# Substitutions in a minibinder against a PspA/IM30 family protein

The target is a bacterial PspA/IM30 family protein.

Target sequence: MSKLWDDLKQNMKEWSSAAVEKAEEVSKVAVAKTEELTKISKIKLEIHQLQRDRRKQQEALGKLVYGQAKDNNMVNFTGNTEFYSHVEEIESISSVISEKEKEIEKIKDEYNIQESEVSANMEEAQVKDELSEAGEIKDSPESE

Starting binder: QHSHNLSEEEKELIRFLKMILSILKTILPILEKLQKKAPSPKIGKLIRTIKRRIRFVEKILAEYQ

Modelled complex:
């Protein structure tokens, strides 16, 4: 392949212009796919951090409940501001996690739109029967 | 900035980001060669975009050192 690539570089005609356009389109798809995956990975890392923060709050709540039950025989937490502060923080963190999960889905949707536009352009440029050869990972047509 | 014991999923995500970085660093010189031989404004934009994405991925990875 590399030797054939060198031979292609010797041709400086309409081939050169068509090859540049093709390389541009293929590179655009690769760049967009890596961009989508990078954004999703960053958000997943953020969700893992938030899950750790939530675990810390749940642990603090568990320690509070254990201490109150052991020392005070507590039957409810009416008026316990520390208890409800932990509850509110857990709810807040859970809400942010939910928002980030929705953001991942929005990113996936944006990528599907861009991929559809590129695929339509490539189908117009290609012969009609390449379906059987495109049975690889890249031919992944699911919308989740 | 993130002081942490990384979960196995987080370690896998970091390895995946390193693979993305490798892909971008492989594509960049190919496009730079094409730009020299057949200059194109659109190839120039892709080169700048890839350079920006490389810096972005490197910044993410630096937070998880």
């Amino acid at each position: 392949m590399s030797k054939l690539w060198d031979d292609l570089k010797q041709n400086m005609k309409e081939w050169s212009s068509a090859a540049v356009e093709k390389a541009e389109e293929v590179s655009k798809v690769a760049v967009a796919k890596t961009e989508e995956l990078t954004k999703i990975s960053k958000i997943k890392l953020e969700i893992h951090q938030l899950q750790r923060d939530r675990r810390k709050q749940q642990e603090a709540l568990g320690k509070l409940v254990y201490g109150q039950a052991k020392d005070n025989n507590m039957v409810n937490f009416t008026g316990n501001t520390e208890f409800y502060s932990h509850v509110e923080e857990i709810e807040s963190i859970s809400s942010v996690i939910s928002e980030k999960e929705k953001e991942i889905e929005k990113i996936k949707d944006e990528y599907n739109i861009q991929e559809s536009e590129v695929s339509a352009n490539m189908e117009e440029a290609q012969v009609k029967d390449e379906l059987s050869e495109a049975g690889e990972i890249k031919d992944s047509p699911e919308s989740e | 900035q993130h002081s942490h014991n990384l979960s196995e999923e987080e370690k896998e995500l970091i390895r995946f980001l390193k693979m993305i970085l490798s892909i971008l660093k492989t594509i960049l010189p190919i496009l730079e060669k094409l730009q020299k031989k057949a200059p194109s404004p659109k190839i120039g934009k892709l080169i700048r975009t890839i350079k920006r994405r490389i810096r972005f991925v490197e910044k993410i990875l630096a937070e998880y050192q």

All structures and binding effects here are computed predictions, not laboratory measurements.

## Round 1: L to F at position 13, K to M at 37, I to T at 60

Binder L13 rests against target S41, K44 and L45, and I60 against target K42. Binder K37 has no steady partner. The predicted verdict is a severely impaired binder. No reliable pose emerges. The ring at 13 may be too bulky, but the three effects cannot be separated.

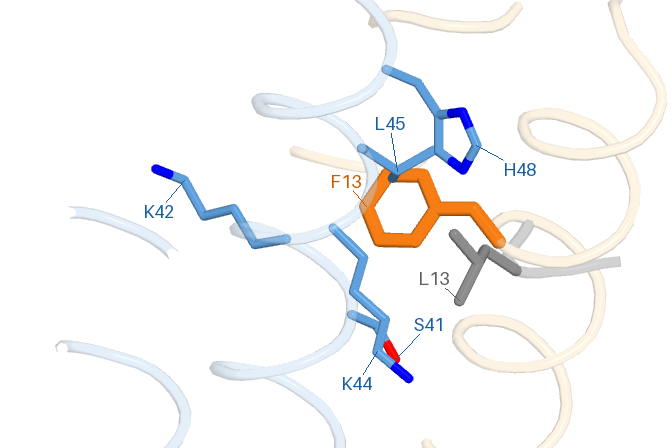
L to F at position 13, overlaid on the earlier pose near target S41, K44 and L45 (old side chain gray, new orange, target blue). Dashes in these pictures mark polar contacts in a single prediction; the text counts only contacts that most of the models share.

## Round 2: I to F at position 14, K to D at 37

Binder I14 touches target L45, while K37 lacks a regular contact. Let's talk about this pair: it hurts predicted binding badly. The binder finds no convincing placement, and either the larger ring or the reversed charge could be responsible.

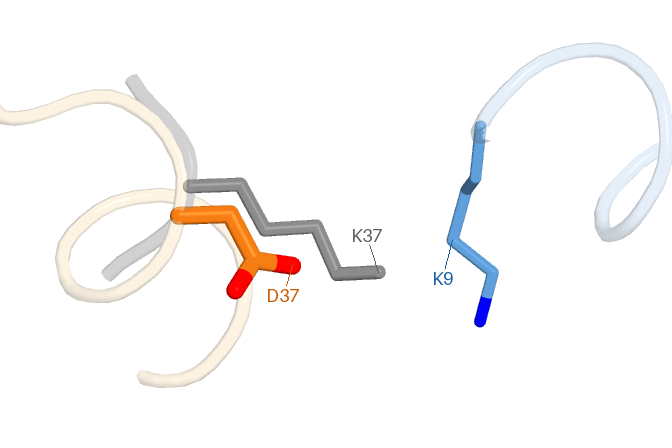
K to D at position 37, overlaid on the earlier pose near target K9.

## Round 3: A to K at position 38

Binder A38, in the loop between the helices, just grazes target S16 and V20. The consequence here is that modelled binding improves. K38 lies against target V20, and binder L34 picks up target W15. Lysine's long hydrocarbon stem probably covers surface that alanine cannot reach. This becomes the running best.

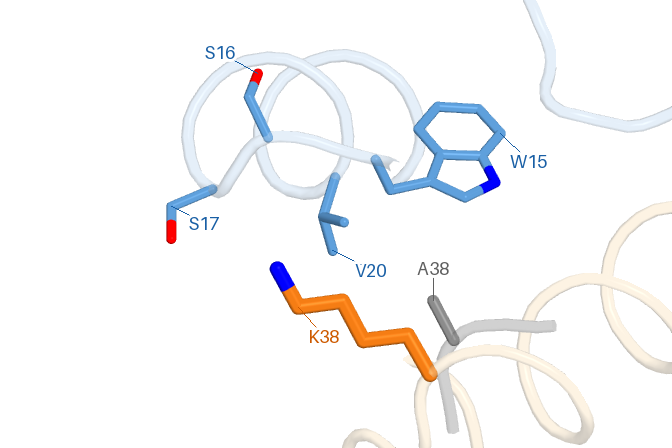
A to K at position 38, with target W15, S16, S17 and V20.

## Round 4: I to L at position 20

Binder I20, in the first helix, sits against target T34 and L37. With leucine in place, predicted binding falls steeply. No dependable pose remains. The two residues are the same size, so the site likely depends on where the side chain branches.

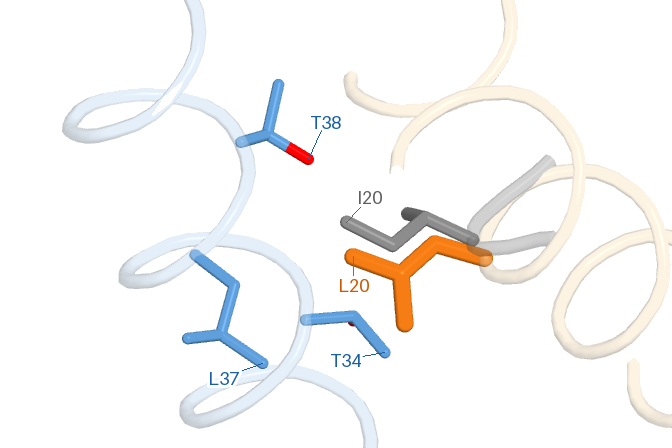
I to L at position 20, overlaid on the earlier pose near target T34, L37 and T38.

## Round 5: N to H at position 5, E to R at 9, K to R at 42

Binder N5 brushes target R52, E9 hydrogen-bonds to target H48, and K42 meets target E24. The computed verdict is an equivalent binder, so the running best stays. H5 still brushes R52, and R9 touches H48 without the hydrogen bond, which seems dispensable. R42 keeps E24 but nears the like-charged target K28.

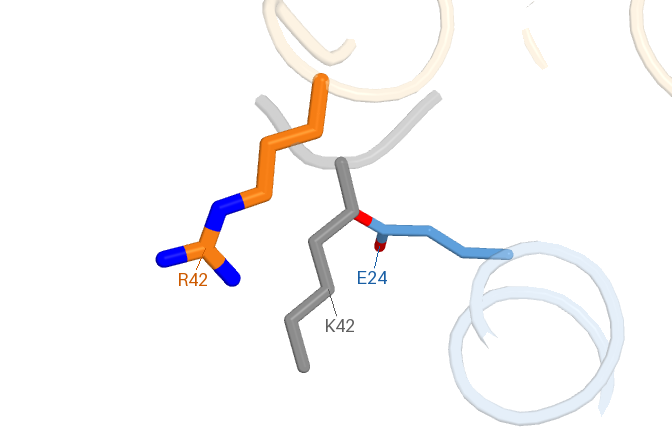
K to R at position 42, with target E24.

## Round 6: H to L at position 2, L to Y at 13, K to R at 33

Binder H2 skims target Q49, L13 contacts target S41, K44 and L45, and K33 has no steady partner. Together, these substitutions hurt predicted binding. L2 and Y13 keep the same neighbors and R33 adds target M12, so the contacts don't explain the loss. An aromatic at 13 is again a suspect.

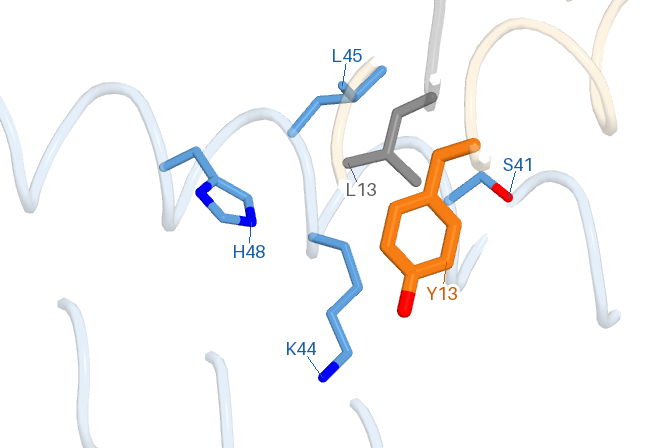
L to Y at position 13, with target S41, K44, L45 and H48.

## Round 7: L to S at position 13, L to V at 31

Binder L13 has the same three partners, and L31 leans on target S27. Here modelled binding holds, and the running best is unchanged. S13 retains only L45, V31 hardly reaches S27, and binder K42 loses target E24. Position 13 apparently tolerates a small side chain.

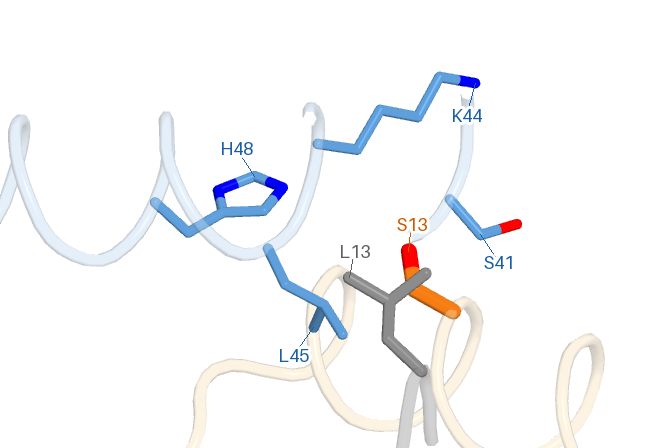
L to S at position 13, with target S41, K44, L45 and H48.

## Round 8: L to A at position 24

Binder L24, in the first helix, makes only glancing contact with target T34. With alanine in place, predicted binding falls sharply. No credible pose is found. So light a contact hardly explains this, but leucine may also support the binder's own core.

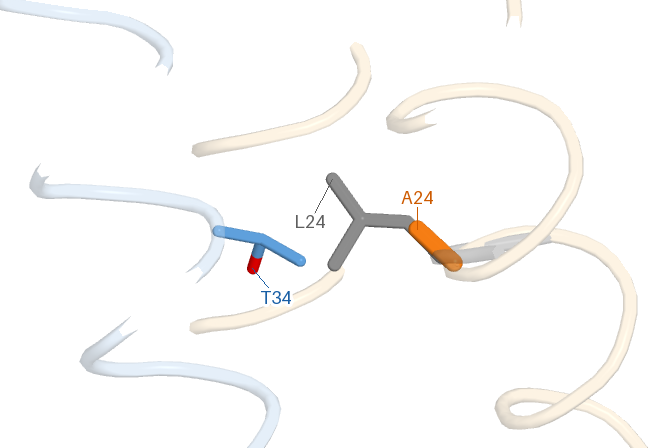
L to A at position 24, overlaid on the earlier pose near target T34.

## Round 9: H to P at position 2, L to I at 34

Binder H2 skims target Q49, and L34 rests on target W15. The predicted verdict is an improved binder, and both substitutions carry forward. P2 lightly touches Q49 and R52, while I34 switches to target V20. A better hydrophobic fit at 34 is plausible, though proline may contribute.

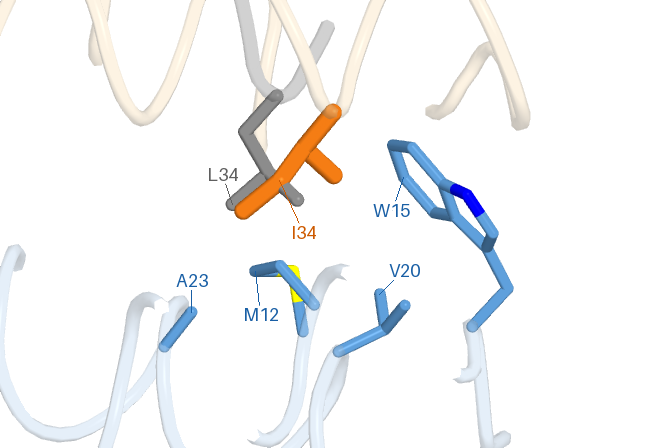
L to I at position 34, with target M12, W15, V20 and A23.

## Round 10: I to L at position 30, K to R at 38

Binder I30 contacts target W5. K38 now hydrogen-bonds to the backbone of target W15 and lies against V20. This pair leaves computed binding essentially unchanged and is not kept. L30 adds target L8, and R38 preserves both interactions while also leaning on W15. Either long, basic residue seems to suit the loop.

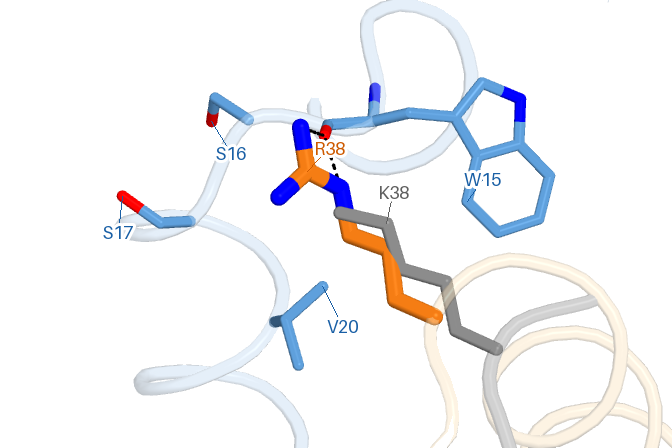
K to R at position 38, with target W15, S16, S17 and V20.

## Round 11: L to F at position 13, I to L at 50, F to L at 56

Binder L13 meets target S41, K44 and L45. In the second helix, I50 touches target V31, and F56 covers target T38 and K42. Here predicted binding worsens greatly. There is no trustworthy pose. An aromatic at 13 accompanies another loss, but weaker packing by the second helix could also be the cause.

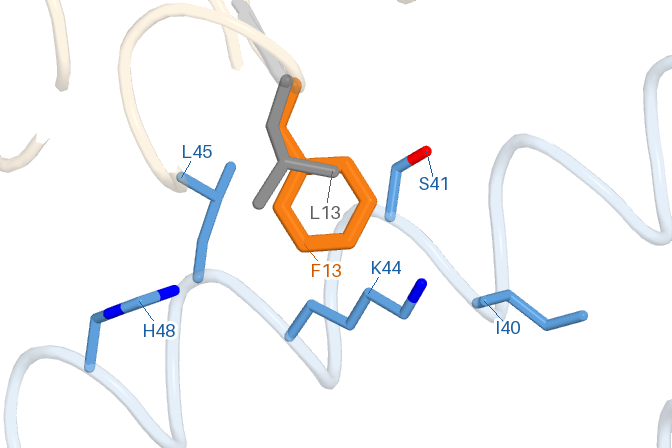
L to F at position 13, overlaid on the earlier pose near target S41, K44 and L45.

## Round 12: F to N at position 16, I to K at 50

Binder F16 sits against target L37, and I50 against target V31. With both substitutions in place, modelled binding falls a long way. The complex has no convincing arrangement. Putting an amide and a charge against hydrophobic partners is probably costly, though neither is tested alone.

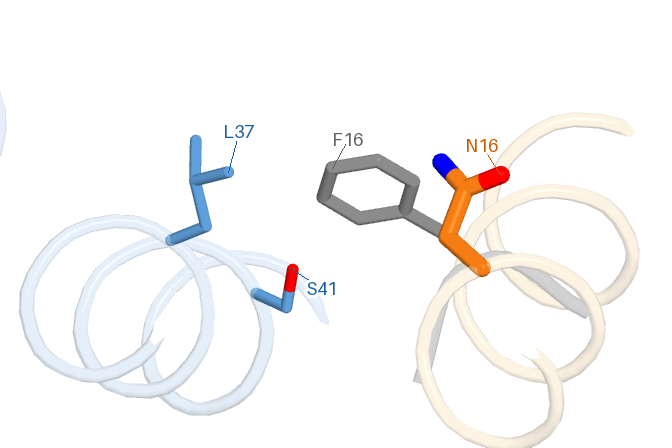
F to N at position 16, overlaid on the earlier pose near target L37 and S41.

## Round 13: L to I at position 13, P to K at 41, I to T at 50

Binder L13 contacts target S41, K44 and L45, I50 contacts target V31, and P41 has no steady partner. The predicted verdict is an improved binder, making this the running best.

I13 keeps all three neighbors, K41 stays unengaged, and T50 only grazes V31. The pose shifts: binder I27, K33 and I34 gain target V31, M12 and A23 respectively, while binder K42 loses target E24. Closer seating of the first helix may explain the gain, but no single substitution can take the credit.

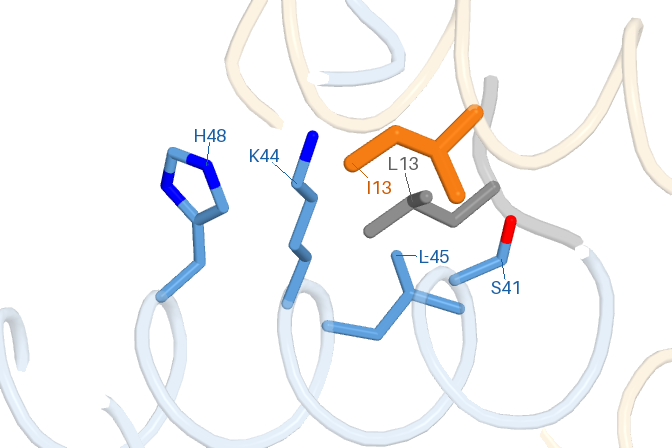
L to I at position 13, with target S41, K44, L45 and H48.

## Round 14: S to Q at position 3, E to K at 12, P to E at 29

Binder S3 brushes target Q49 and R52, while E12 and P29 have no regular partners. These substitutions barely change predicted binding and are dropped. Q3 brushes only R52, K12 stays free, and E29 forms a salt bridge with target K9. Binder K42 regains target E24, but I34 and L46 lose target A23 and V31, so the changes may cancel.

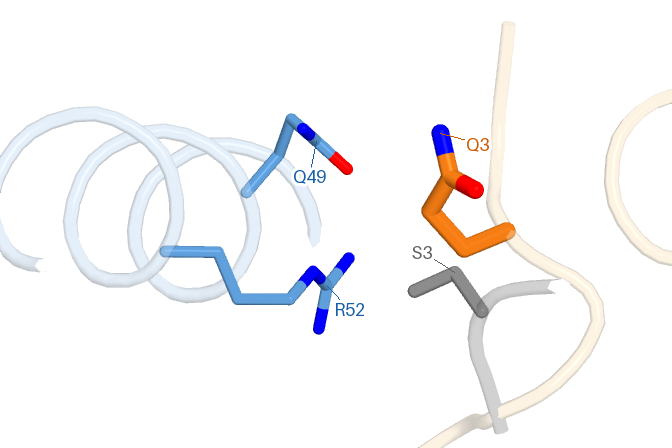
S to Q at position 3, with target Q49 and R52.

## Round 15: I to L at position 34, G to A at 44

Binder I34 rests on target V20 and A23, while G44 has no steady contact. Here computed binding holds, and the running best stays. L34 keeps V20 and trades A23 for target M12, and A44 remains unengaged. Either isomer appears acceptable at 34, which cautions against crediting round 9 to isoleucine alone.

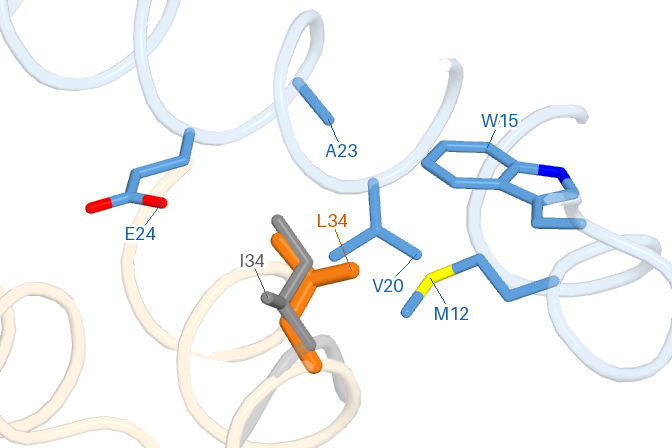
I to L at position 34, with target M12, V20 and A23.

## Round 16: G to A at position 44

Binder G44, in the second helix, has no regular target partner. With alanine alone in place, predicted binding stays level, and it is not adopted. A44 makes no steady contact either. Binder K37 loses a hydrogen bond to the backbone of target K13, at no evident cost.

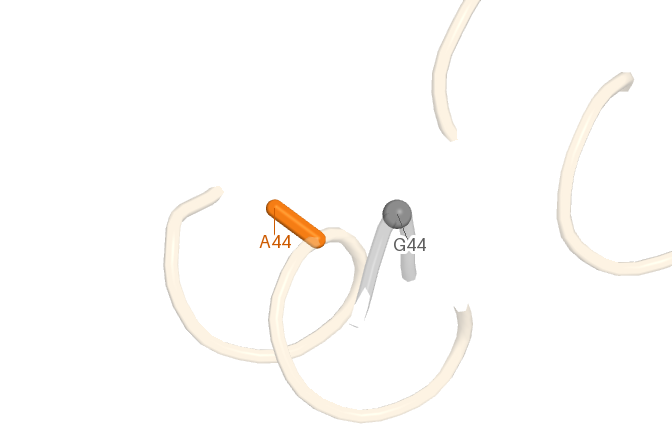
G to A at position 44, with no target residue close enough to be drawn.

## What the predictions favor

The overall best design comes from round 13, with a confidently modelled interface and far better predicted binding than the start. It carries P2, I13, I34, K38, K41 and T50.

Final binder: QPSHNLSEEEKEIIRFLKMILSILKTILPILEKIQKKKPSKKIGKLIRTTKRRIRFVEKILAEYQ

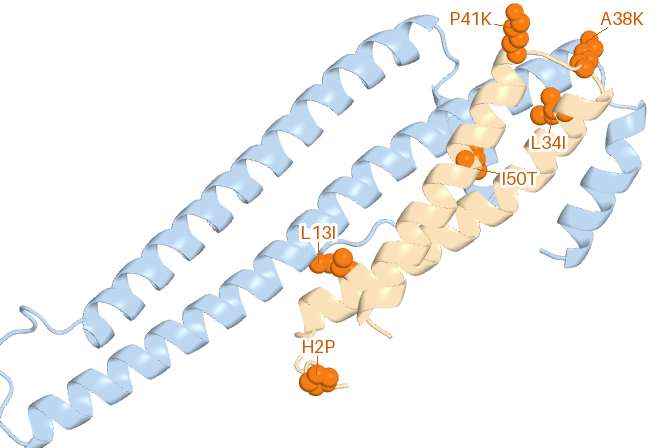
The final complex, with the target pale blue, the binder pale orange and the side chains that differ from the start as orange spheres.

The predictions favor a hydrophobic stripe along the target's helical surface. Binder F16, L17, I20 and L24 cover target T34 through S41, I27 meets target V31, and I34 sits on target V20 and A23. From the second helix, L46, F56, V57, I60 and Y64 add cover between target S27 and L45.

Around the loop, long basic side chains are favored. Binder K38 hydrogen-bonds to target S17, while K33 and K37 bond to the target backbone between K9 and W15. Salt bridges join binder E10 to target R52 and binder R53 to target E35, though neither is tested by substitution.

The clearest things to avoid are leucine at binder position 20 and alanine at 24, each predicted to be very damaging alone. Aromatics at 13 or 14, asparagine at 16, replacing K37, leucine or lysine at 50, leucine at 56 and threonine at 60 are also suspect, but only on the evidence of combined substitutions.